The target is a porin family protein from Flammeovirga.

Target sequence: MKNYLLPILLFSFCTFSSIQFANAQSFKIGGGIGNTFADHKLTNISGSDFNVSDNALAWKVFAGVGKKFLGIEGGYRSLGKVKANDGGYDYESKITGWDVSLRGKIQIGPIFGFAKAGAFWAKYENSGSGVQQPGTENDTRFLWGVGAGIILAERLELRLEWEAMDLSSDTHLSTLGLTTAVILGSND

Starting minibinder: DFLEELFEVADEAEEVADKRDDEEAIALIIESMATVAEAVKAAVDGDEEKGIDILREYRRELRQLQ

In silico complex, binder last:
Amino acid sequence: MKNYLLPILLFSFCTFSSIQFANAQSFKIGGGIGNTFADHKLTNISGSDFNVSDNALAWKVFAGVGKKFLGIEGGYRSLGKVKANDGGYDYESKITGWDVSLRGKIQIGPIFGFAKAGAFWAKYENSGSGVQQPGTENDTRFLWGVGAGIILAERLELRLEWEAMDLSSDTHLSTLGLTTAVILGSND
Amino acid sequence: DFLEELFEVADEAEEVADKRDDEEAIALIIESMATVAEAVKAAVDGDEEKGIDILREYRRELRQLQ
Repeated sequence: MKNYLLPILLFSFCTFSSIQFANAQSFKIGGGIGNTFADHKLTNISGSDFNVSDNALAWKVFAGVGKKFLGIEGGYRSLGKVKANDGGYDYESKITGWDVSLRGKIQIGPIFGFAKAGAFWAKYENSGSGVQQPGTENDTRFLWGVGAGIILAERLELRLEWEAMDLSSDTHLSTLGLTTAVILGSND
Repeated sequence: DFLEELFEVADEAEEVADKRDDEEAIALIIESMATVAEAVKAAVDGDEEKGIDILREYRRELRQLQ
């Protein structure tokens, strides 16, 4: 199966980059929790559009390397289980995957704002009584986000982060999360 | 390949931004983020070579600014 080649390459790249960047850049490793907001636009049999919204507990672990302005982050995350019920039939989709993004940061003292742009290699595990073809699906989607945070004692990062992923024209996922990371590396 | 270009863009854009005042550095960061977003969208849409070409062209522009 070729679906996991990118995560393996990503892991190898993060390991290799840590060695190459240890002299002049910061490295961080961290995690976070949050909430996934899923919006679906559906068309009923009468032809009217309506939205179905759901929430799920999200989490991620991540690492990053970077300098003052620009850095690269990568990690593994769960967007949780998104459920729906239609006429007594249950639908459930668990969404997990790897991401990689470029992070741009502007910092004033301990406070910073940031944006990110990257990709999310999503894995969908579909199940439920209403699913005619249960199983695993894979997809790659554009990921972007914005947020703000603080850095304490040049060692601890705390962020509030909003991220968005467009899965289709009818399905939009976003997350609002709180992350923390330990900053390691050269500080001369 | 794509990741290699991405890391080089980040490193080269950082060097240019670090030589500029705050207003110019912010503008460069925004331009770099926009360019990377374009390259990633191309790669996500299945055209990884287009994404790499976008990054390589941007790197040429960055080198002219050094």

All the structures and outcomes described here were computed, and none was measured in an experiment.

## Step 1

With Leu3Ile and Val44Trp, the binder ranked far worse than the starting design. Leu3 had lain against target Phe13, and Val44 against target Thr140 and Arg141. The variant could not be placed reliably. Tryptophan may have been too bulky for valine's spot, though the leucine change could also have mattered.

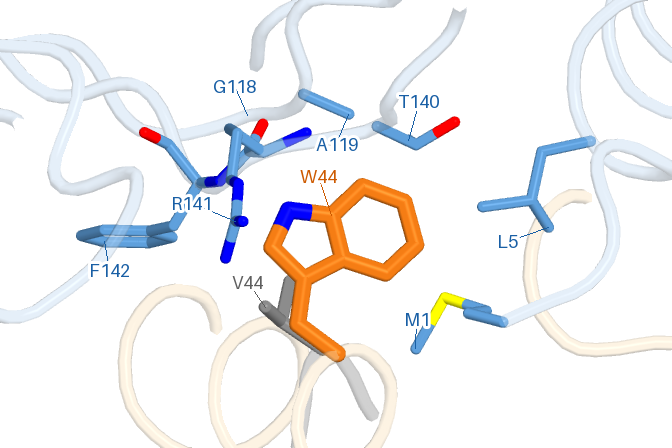
Val44Trp near target Thr140, Arg141 and Phe142, with the old side chain gray, the new one orange and target residues blue. Here and below, any dashes link polar atoms that lie close in one sampled model; some don't hold up in repeat predictions, and the text doesn't count them.

## Step 2

Leu6Asp, Phe7Tyr, Met33Leu and Ala37Leu together ranked far worse, leaving the docking uncertain. On the first helix, Leu6 and Phe7 had covered target Ile72; on the second, Met33 had met target Leu102, Gly104 and Lys116, and Ala37 target Phe142. Putting a charge against an isoleucine was one plausible cost.

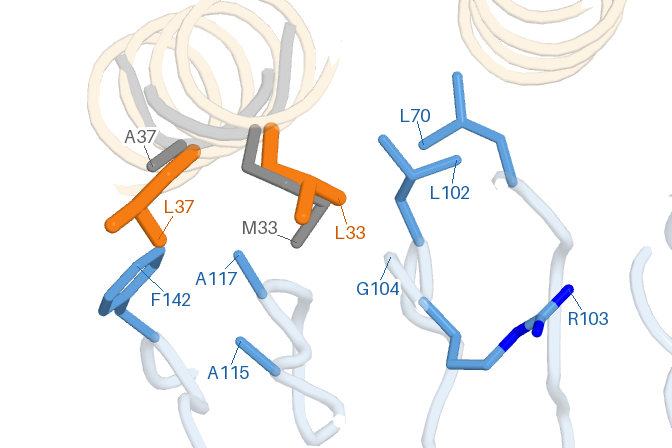
Met33Leu and Ala37Leu, laid onto the earlier pose, near target Leu102, Gly104 and Phe142.

## Step 3

The pair Glu14Trp and Ile29Met ranked far worse. Glu14 had hydrogen-bonded to the backbone of target Lys68, Phe69 and Leu70, and tryptophan kept only a bond to Leu70. Met29 reached beyond target Phe69 as far as Ile106, but the binder shifted. New salt bridges from its Asp18 and Asp22 to target Lys67 and Lys68 apparently did not compensate.

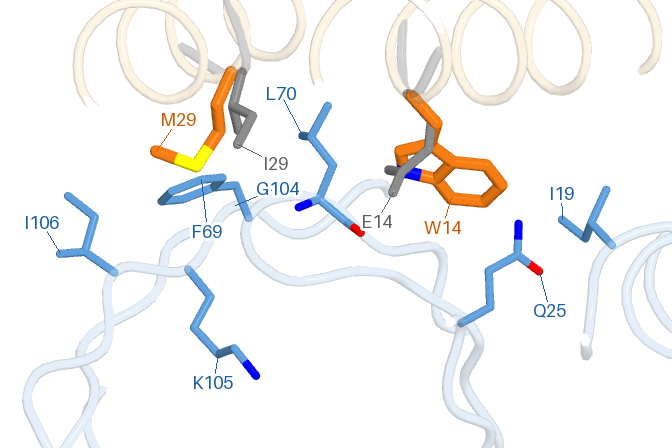
Glu14Trp and Ile29Met near target Phe69, Leu70 and Ile106, with the old binder laid onto the new pose.

## Step 4

Ile29Val with Lys41Arg ranked better and became the best design so far. Val29 retained isoleucine's contact with target Phe69 and added Gly104, while Arg41 lay against target Phe142 as lysine had. Both changes preserved the original chemistry. The shorter valine may have let the helix sit closer to the strand, but neither change was tested alone.

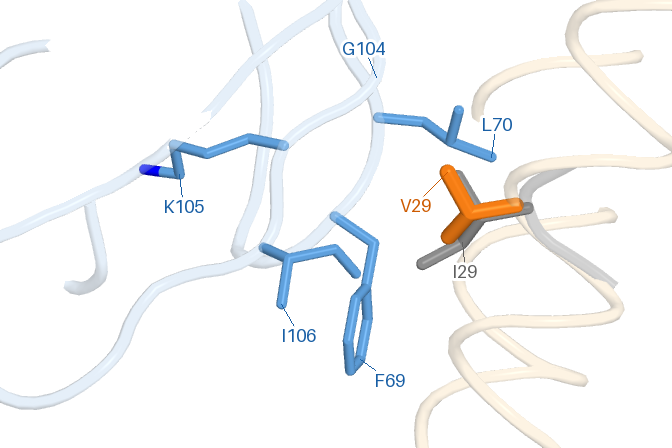
Ile29Val beside target Phe69 and Gly104.

## Step 5

Glu14Val, Ala37Leu, Arg41Leu and Val44Tyr ranked far worse than the step 4 design. No dependable pose emerged. Valine had no side-chain group to take over Glu14's hydrogen bonds, and the other changes remodelled the face covering target Thr140 to Phe142, so both ends of the interface may have suffered.

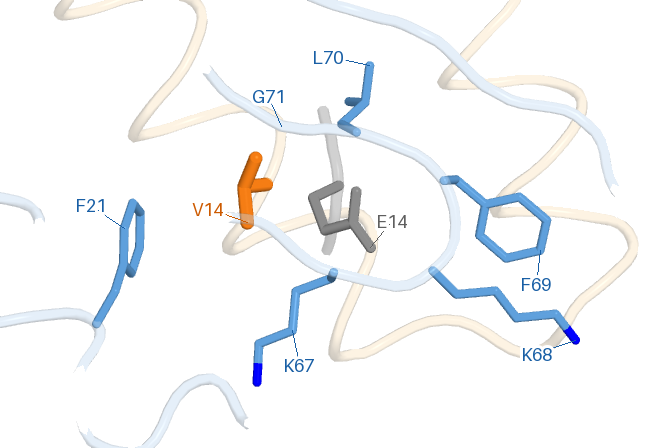
Glu14Val near target Lys67, Lys68, Phe69 and Leu70.

## Step 6

Combining Leu3Asp, Glu14Arg, Ala17Met and Asp18Glu gave a design that ranked far worse, with its placement unresolved. Leu3 and Asp18 had only grazed the target, whereas Glu14 and Ala17 had both rested on target Phe69. Arginine reversed the charge beside target Lys67 and Lys68, probably a poor match for that loop.

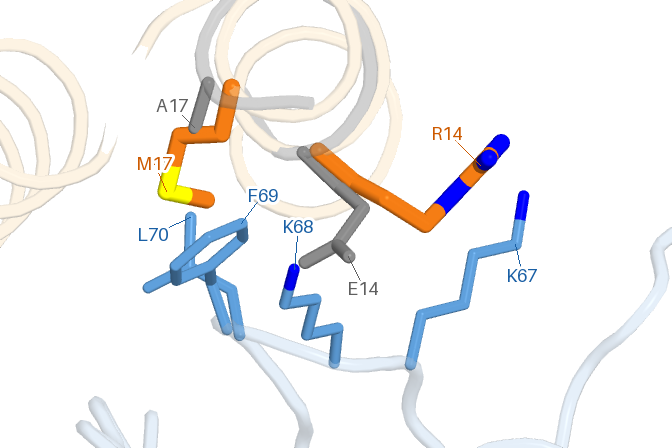
Glu14Arg and Ala17Met, laid onto the earlier pose, near target Lys67 to Leu70.

## Step 7

Leu6Tyr plus Glu14Met also ranked far worse. The binder moved: Tyr6 left target Ile72 for Val100 and a hydrogen bond to the Leu102 backbone. Met14 contacted target Gly66, Leu70 and Ile72 but made none of glutamate's hydrogen bonds, suggesting that hydrophobic contact was no substitute for them.

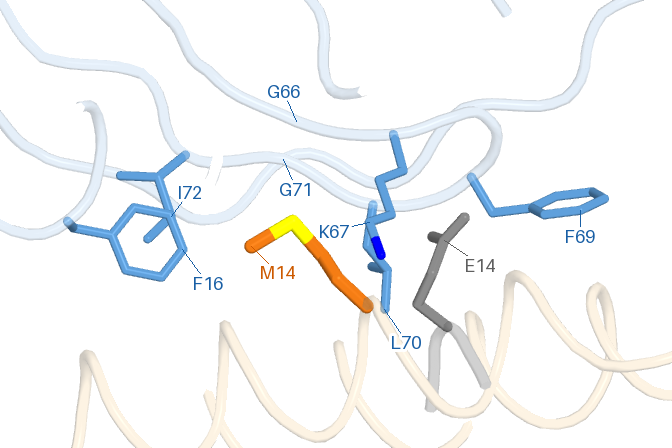
Glu14Met near target Gly66, Leu70 and Ile72.

## Step 8

The changes Asp11Trp, Asp18Phe, Val36Met and Arg41Trp ranked worse. Trp11 and Phe18 turned glancing contacts into fuller ones with target Lys67 and Lys68, Met36 added target Leu70 to Leu102, and Trp41 stayed on target Phe142. However, binder Leu6, Phe7 and Glu14 lost target Ile72, Val65 and Lys68, respectively. The added bulk may have unseated the first helix.

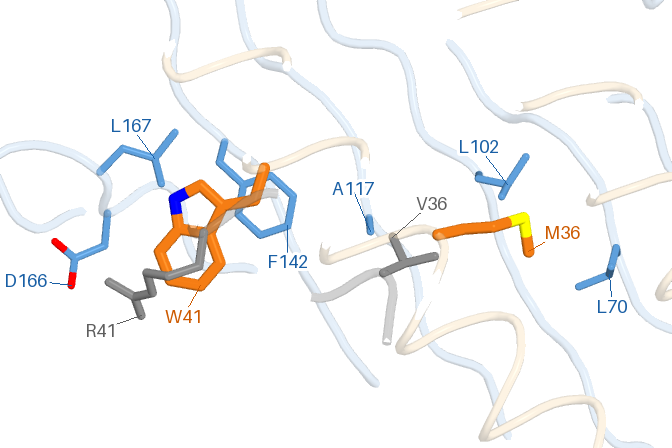
Val36Met and Arg41Trp near target Leu70, Leu102 and Phe142.

## Step 9

A variant carrying Asp11Thr, Ala13Asn, Glu14Gly and Met33Val ranked far worse and could not be docked convincingly. Asp11 and Ala13 had been peripheral. Glycine removed the side chain that bonded to the target loop, and valine probably lacked methionine's reach across target Leu102, Gly104, Lys116 and Ala117.

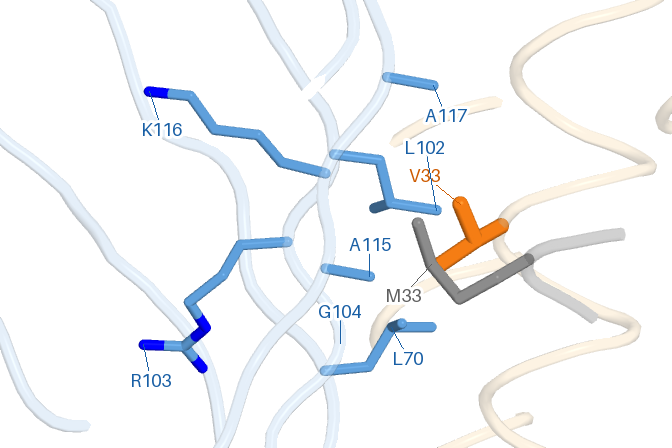
Met33Val near target Leu102, Gly104, Lys116 and Ala117.

## Step 10

Leu6Ile and Ala37Ile ranked far worse, and the pose became uncertain. The original residues had touched target Ile72 and Phe142, respectively. Both replacements were hydrophobic, so shape was the likelier problem: isoleucine branches close to the backbone and needs much more room than alanine.

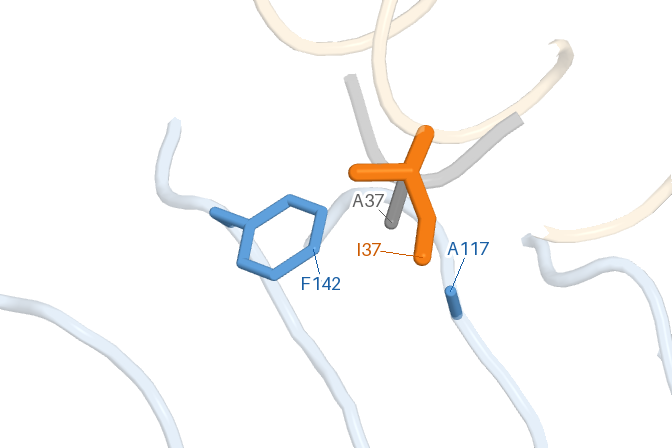
Ala37Ile beside target Ala117 and Phe142.

## Step 11

Paired with Ala25Val, Glu14Trp ranked far worse. Glu14 and Ala25 had both contacted target Phe69, from different helices, and the variant had no trustworthy placement. Losing the carboxylate was a likely cost, as in step 3, though valine may also have crowded the ring.

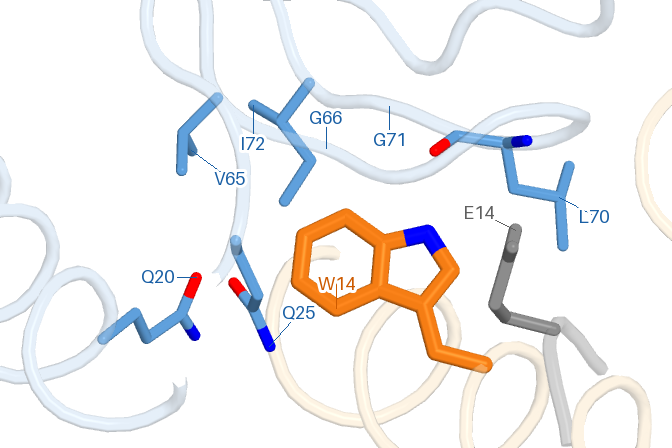
Glu14Trp near target Val65, Gly66, Leu70 and Ile72.

## Step 12

Ala10Phe, Ser32Ile, Ala37Asn and Val40Trp made a design that ranked far worse, again without a reliable pose. Ala10 and Ser32 had brushed target Leu70 and Leu102, Ala37 had met target Phe142, and Val40 had covered target Gly118, Ala119 and Phe142. Every replacement was larger and may have held the helices off the strands.

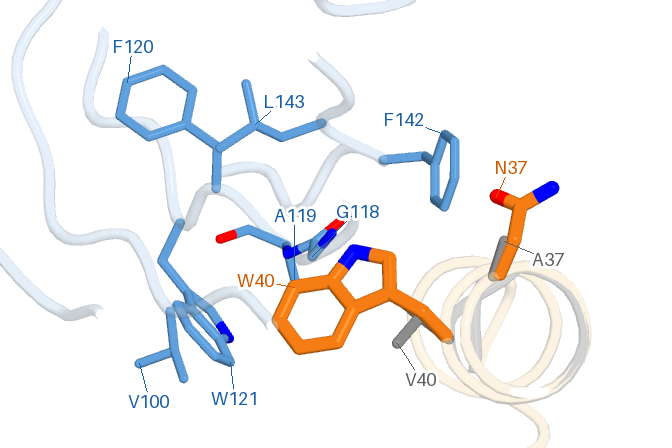
Val40Trp and Ala37Asn, laid onto the earlier pose, near target Gly118, Ala119 and Phe142.

## Step 13

With Asp1Ser, Glu5Asp, Lys19Ala and Ile26Phe, the binder ranked better, and these changes were carried forward on top of those from step 4. Only position 26 touched the target steadily, with phenylalanine taking over isoleucine's hydrophobic contact with target Ile106. Binder Val40 lost target Ala119. The contacts did not explain the gain, and no single change could be credited.

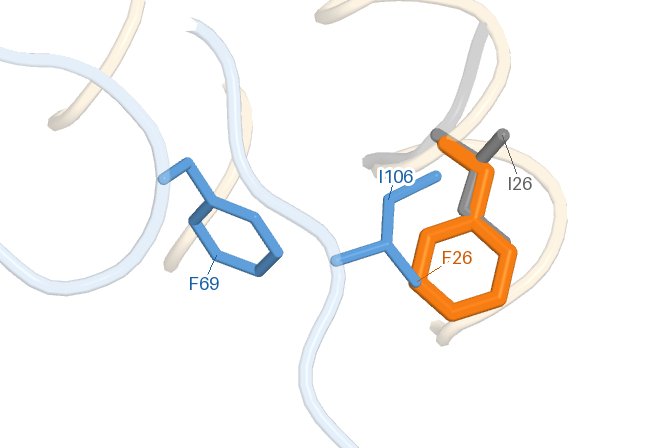
Ile26Phe beside target Phe69 and Ile106.

## Step 14

Phe7Trp, Ala37Pro, Val40Thr and Val44Ile ranked far worse than the step 13 design. Trp7 kept target Val65 and Ile72 but lost Phe16, and binder Leu6 came off target Ile72. Thr40 retained valine's partners, Pro37 added target Ala117, and Ile44 added target Ala119 and Phe142. Proline may nonetheless have strained the helix, while threonine put a hydroxyl on a nonpolar patch.

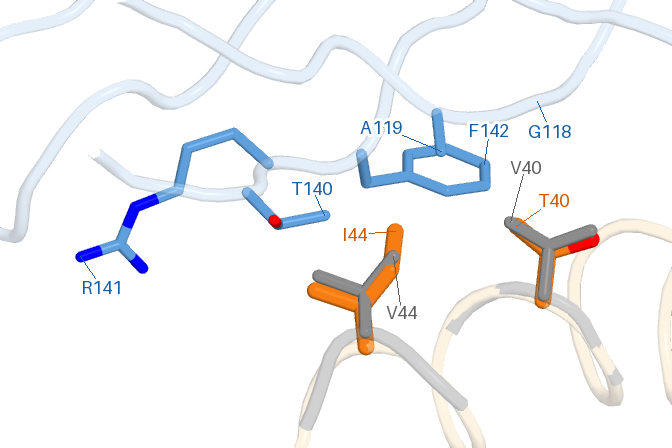
Val44Ile and Val40Thr near target Gly118, Ala119 and Thr140 to Phe142.

## Step 15

The set Asp11Leu, Glu14Tyr, Ala37Ile and Arg41Met ranked far worse, with no clear docking. Asp11 had only skimmed target Gln20 and Gln25, while Ala37 and Arg41 had shared target Phe142. The variant repeated two suspect moves, removing the carboxylate at 14 and enlarging position 37.

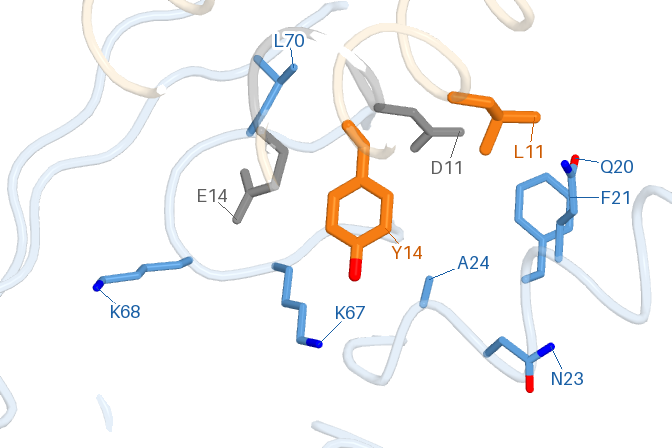
Glu14Tyr and Asp11Leu near target Gln20, Lys67, Lys68 and Leu70.

## Step 16

Ala10Trp together with Met33Lys ranked far worse and left the binder's position in doubt. Ala10 had lightly touched target Leu70 and Leu102, perhaps with no room for an indole. Lysine resembles methionine in length but brought a positive charge to a largely nonpolar site beside target Lys116.

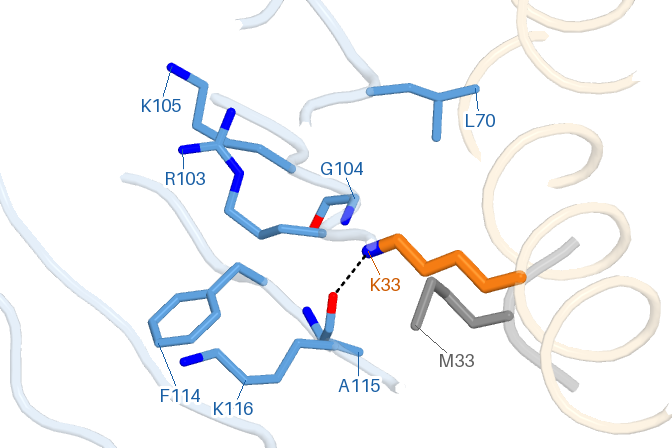
Met33Lys near target Leu70, Gly104 and Lys116.

## Step 17

Ala13Arg and Glu14Gln ranked far worse, yielding no credible pose. Glutamine kept glutamate's shape but not the charge, which may have mattered for bonding to the backbone of target Lys68 to Leu70. Yet arginine also added bulk and positive charge where Ala13 had grazed target Leu70, so the cause remained open.

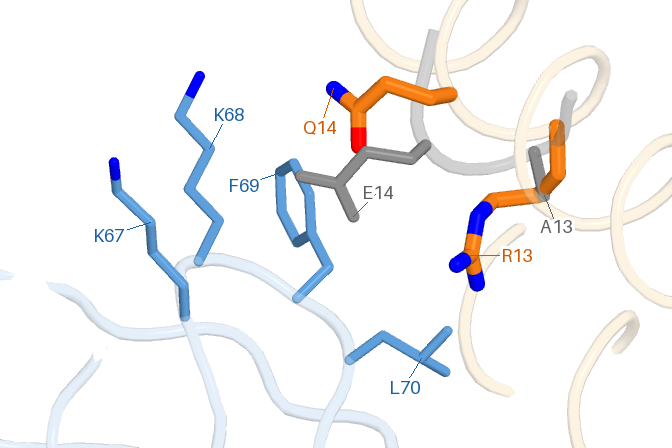
Glu14Gln and Ala13Arg near target Lys67 to Leu70.

## The final design

The best design overall came from step 13. It carried Asp1Ser, Glu5Asp, Lys19Ala, Ile26Phe, Ile29Val and Lys41Arg, ranked better than the start, and had a confidently predicted interface.

Final sequence: SFLEDLFEVADEAEEVADARDDEEAFALVIESMATVAEAVRAAVDGDEEKGIDILREYRRELRQLQ

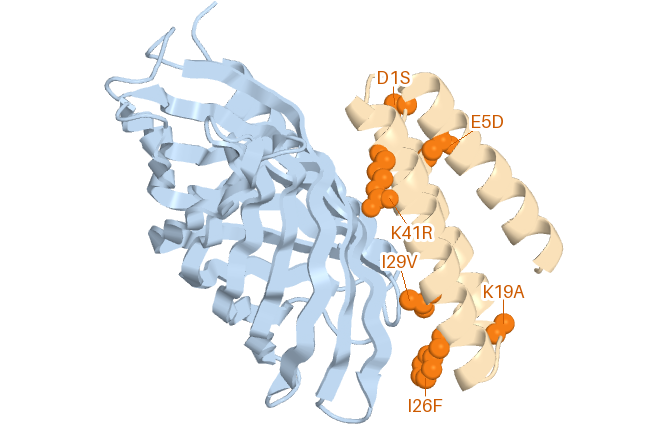
The final complex, target pale blue and binder pale orange, with side chains that differ from the start as orange spheres.

## What the target wants

The predictions favored a glutamate at binder position 14, hydrogen-bonded to the backbone of target Lys68 to Leu70. Every variant that replaced it ranked far worse, although each carried other changes too.

Around it, they favored a close, mostly hydrophobic fit. Binder Leu6 and Phe7 covered target Ile72, and the compact Ala17, Ala25 and Val29 surrounded target Phe69. Binder Phe26 met target Ile106, while the flexible Met33 and smaller Val36 lay over target Leu102. Binder Ala37, Val40 and the long side chain of Arg41 gathered on target Phe142, with Val44 nearby on target Thr140 and Arg141.

The combinations to avoid, by these predictions, enlarged Ala10 or Ala37, replaced Leu6 or Met33, or put large aromatic rings at 40 or 44. Extra contacts from bulkier residues were no guarantee of improvement; both gains came from designs that kept the polar anchor and the character of the contacting side chains.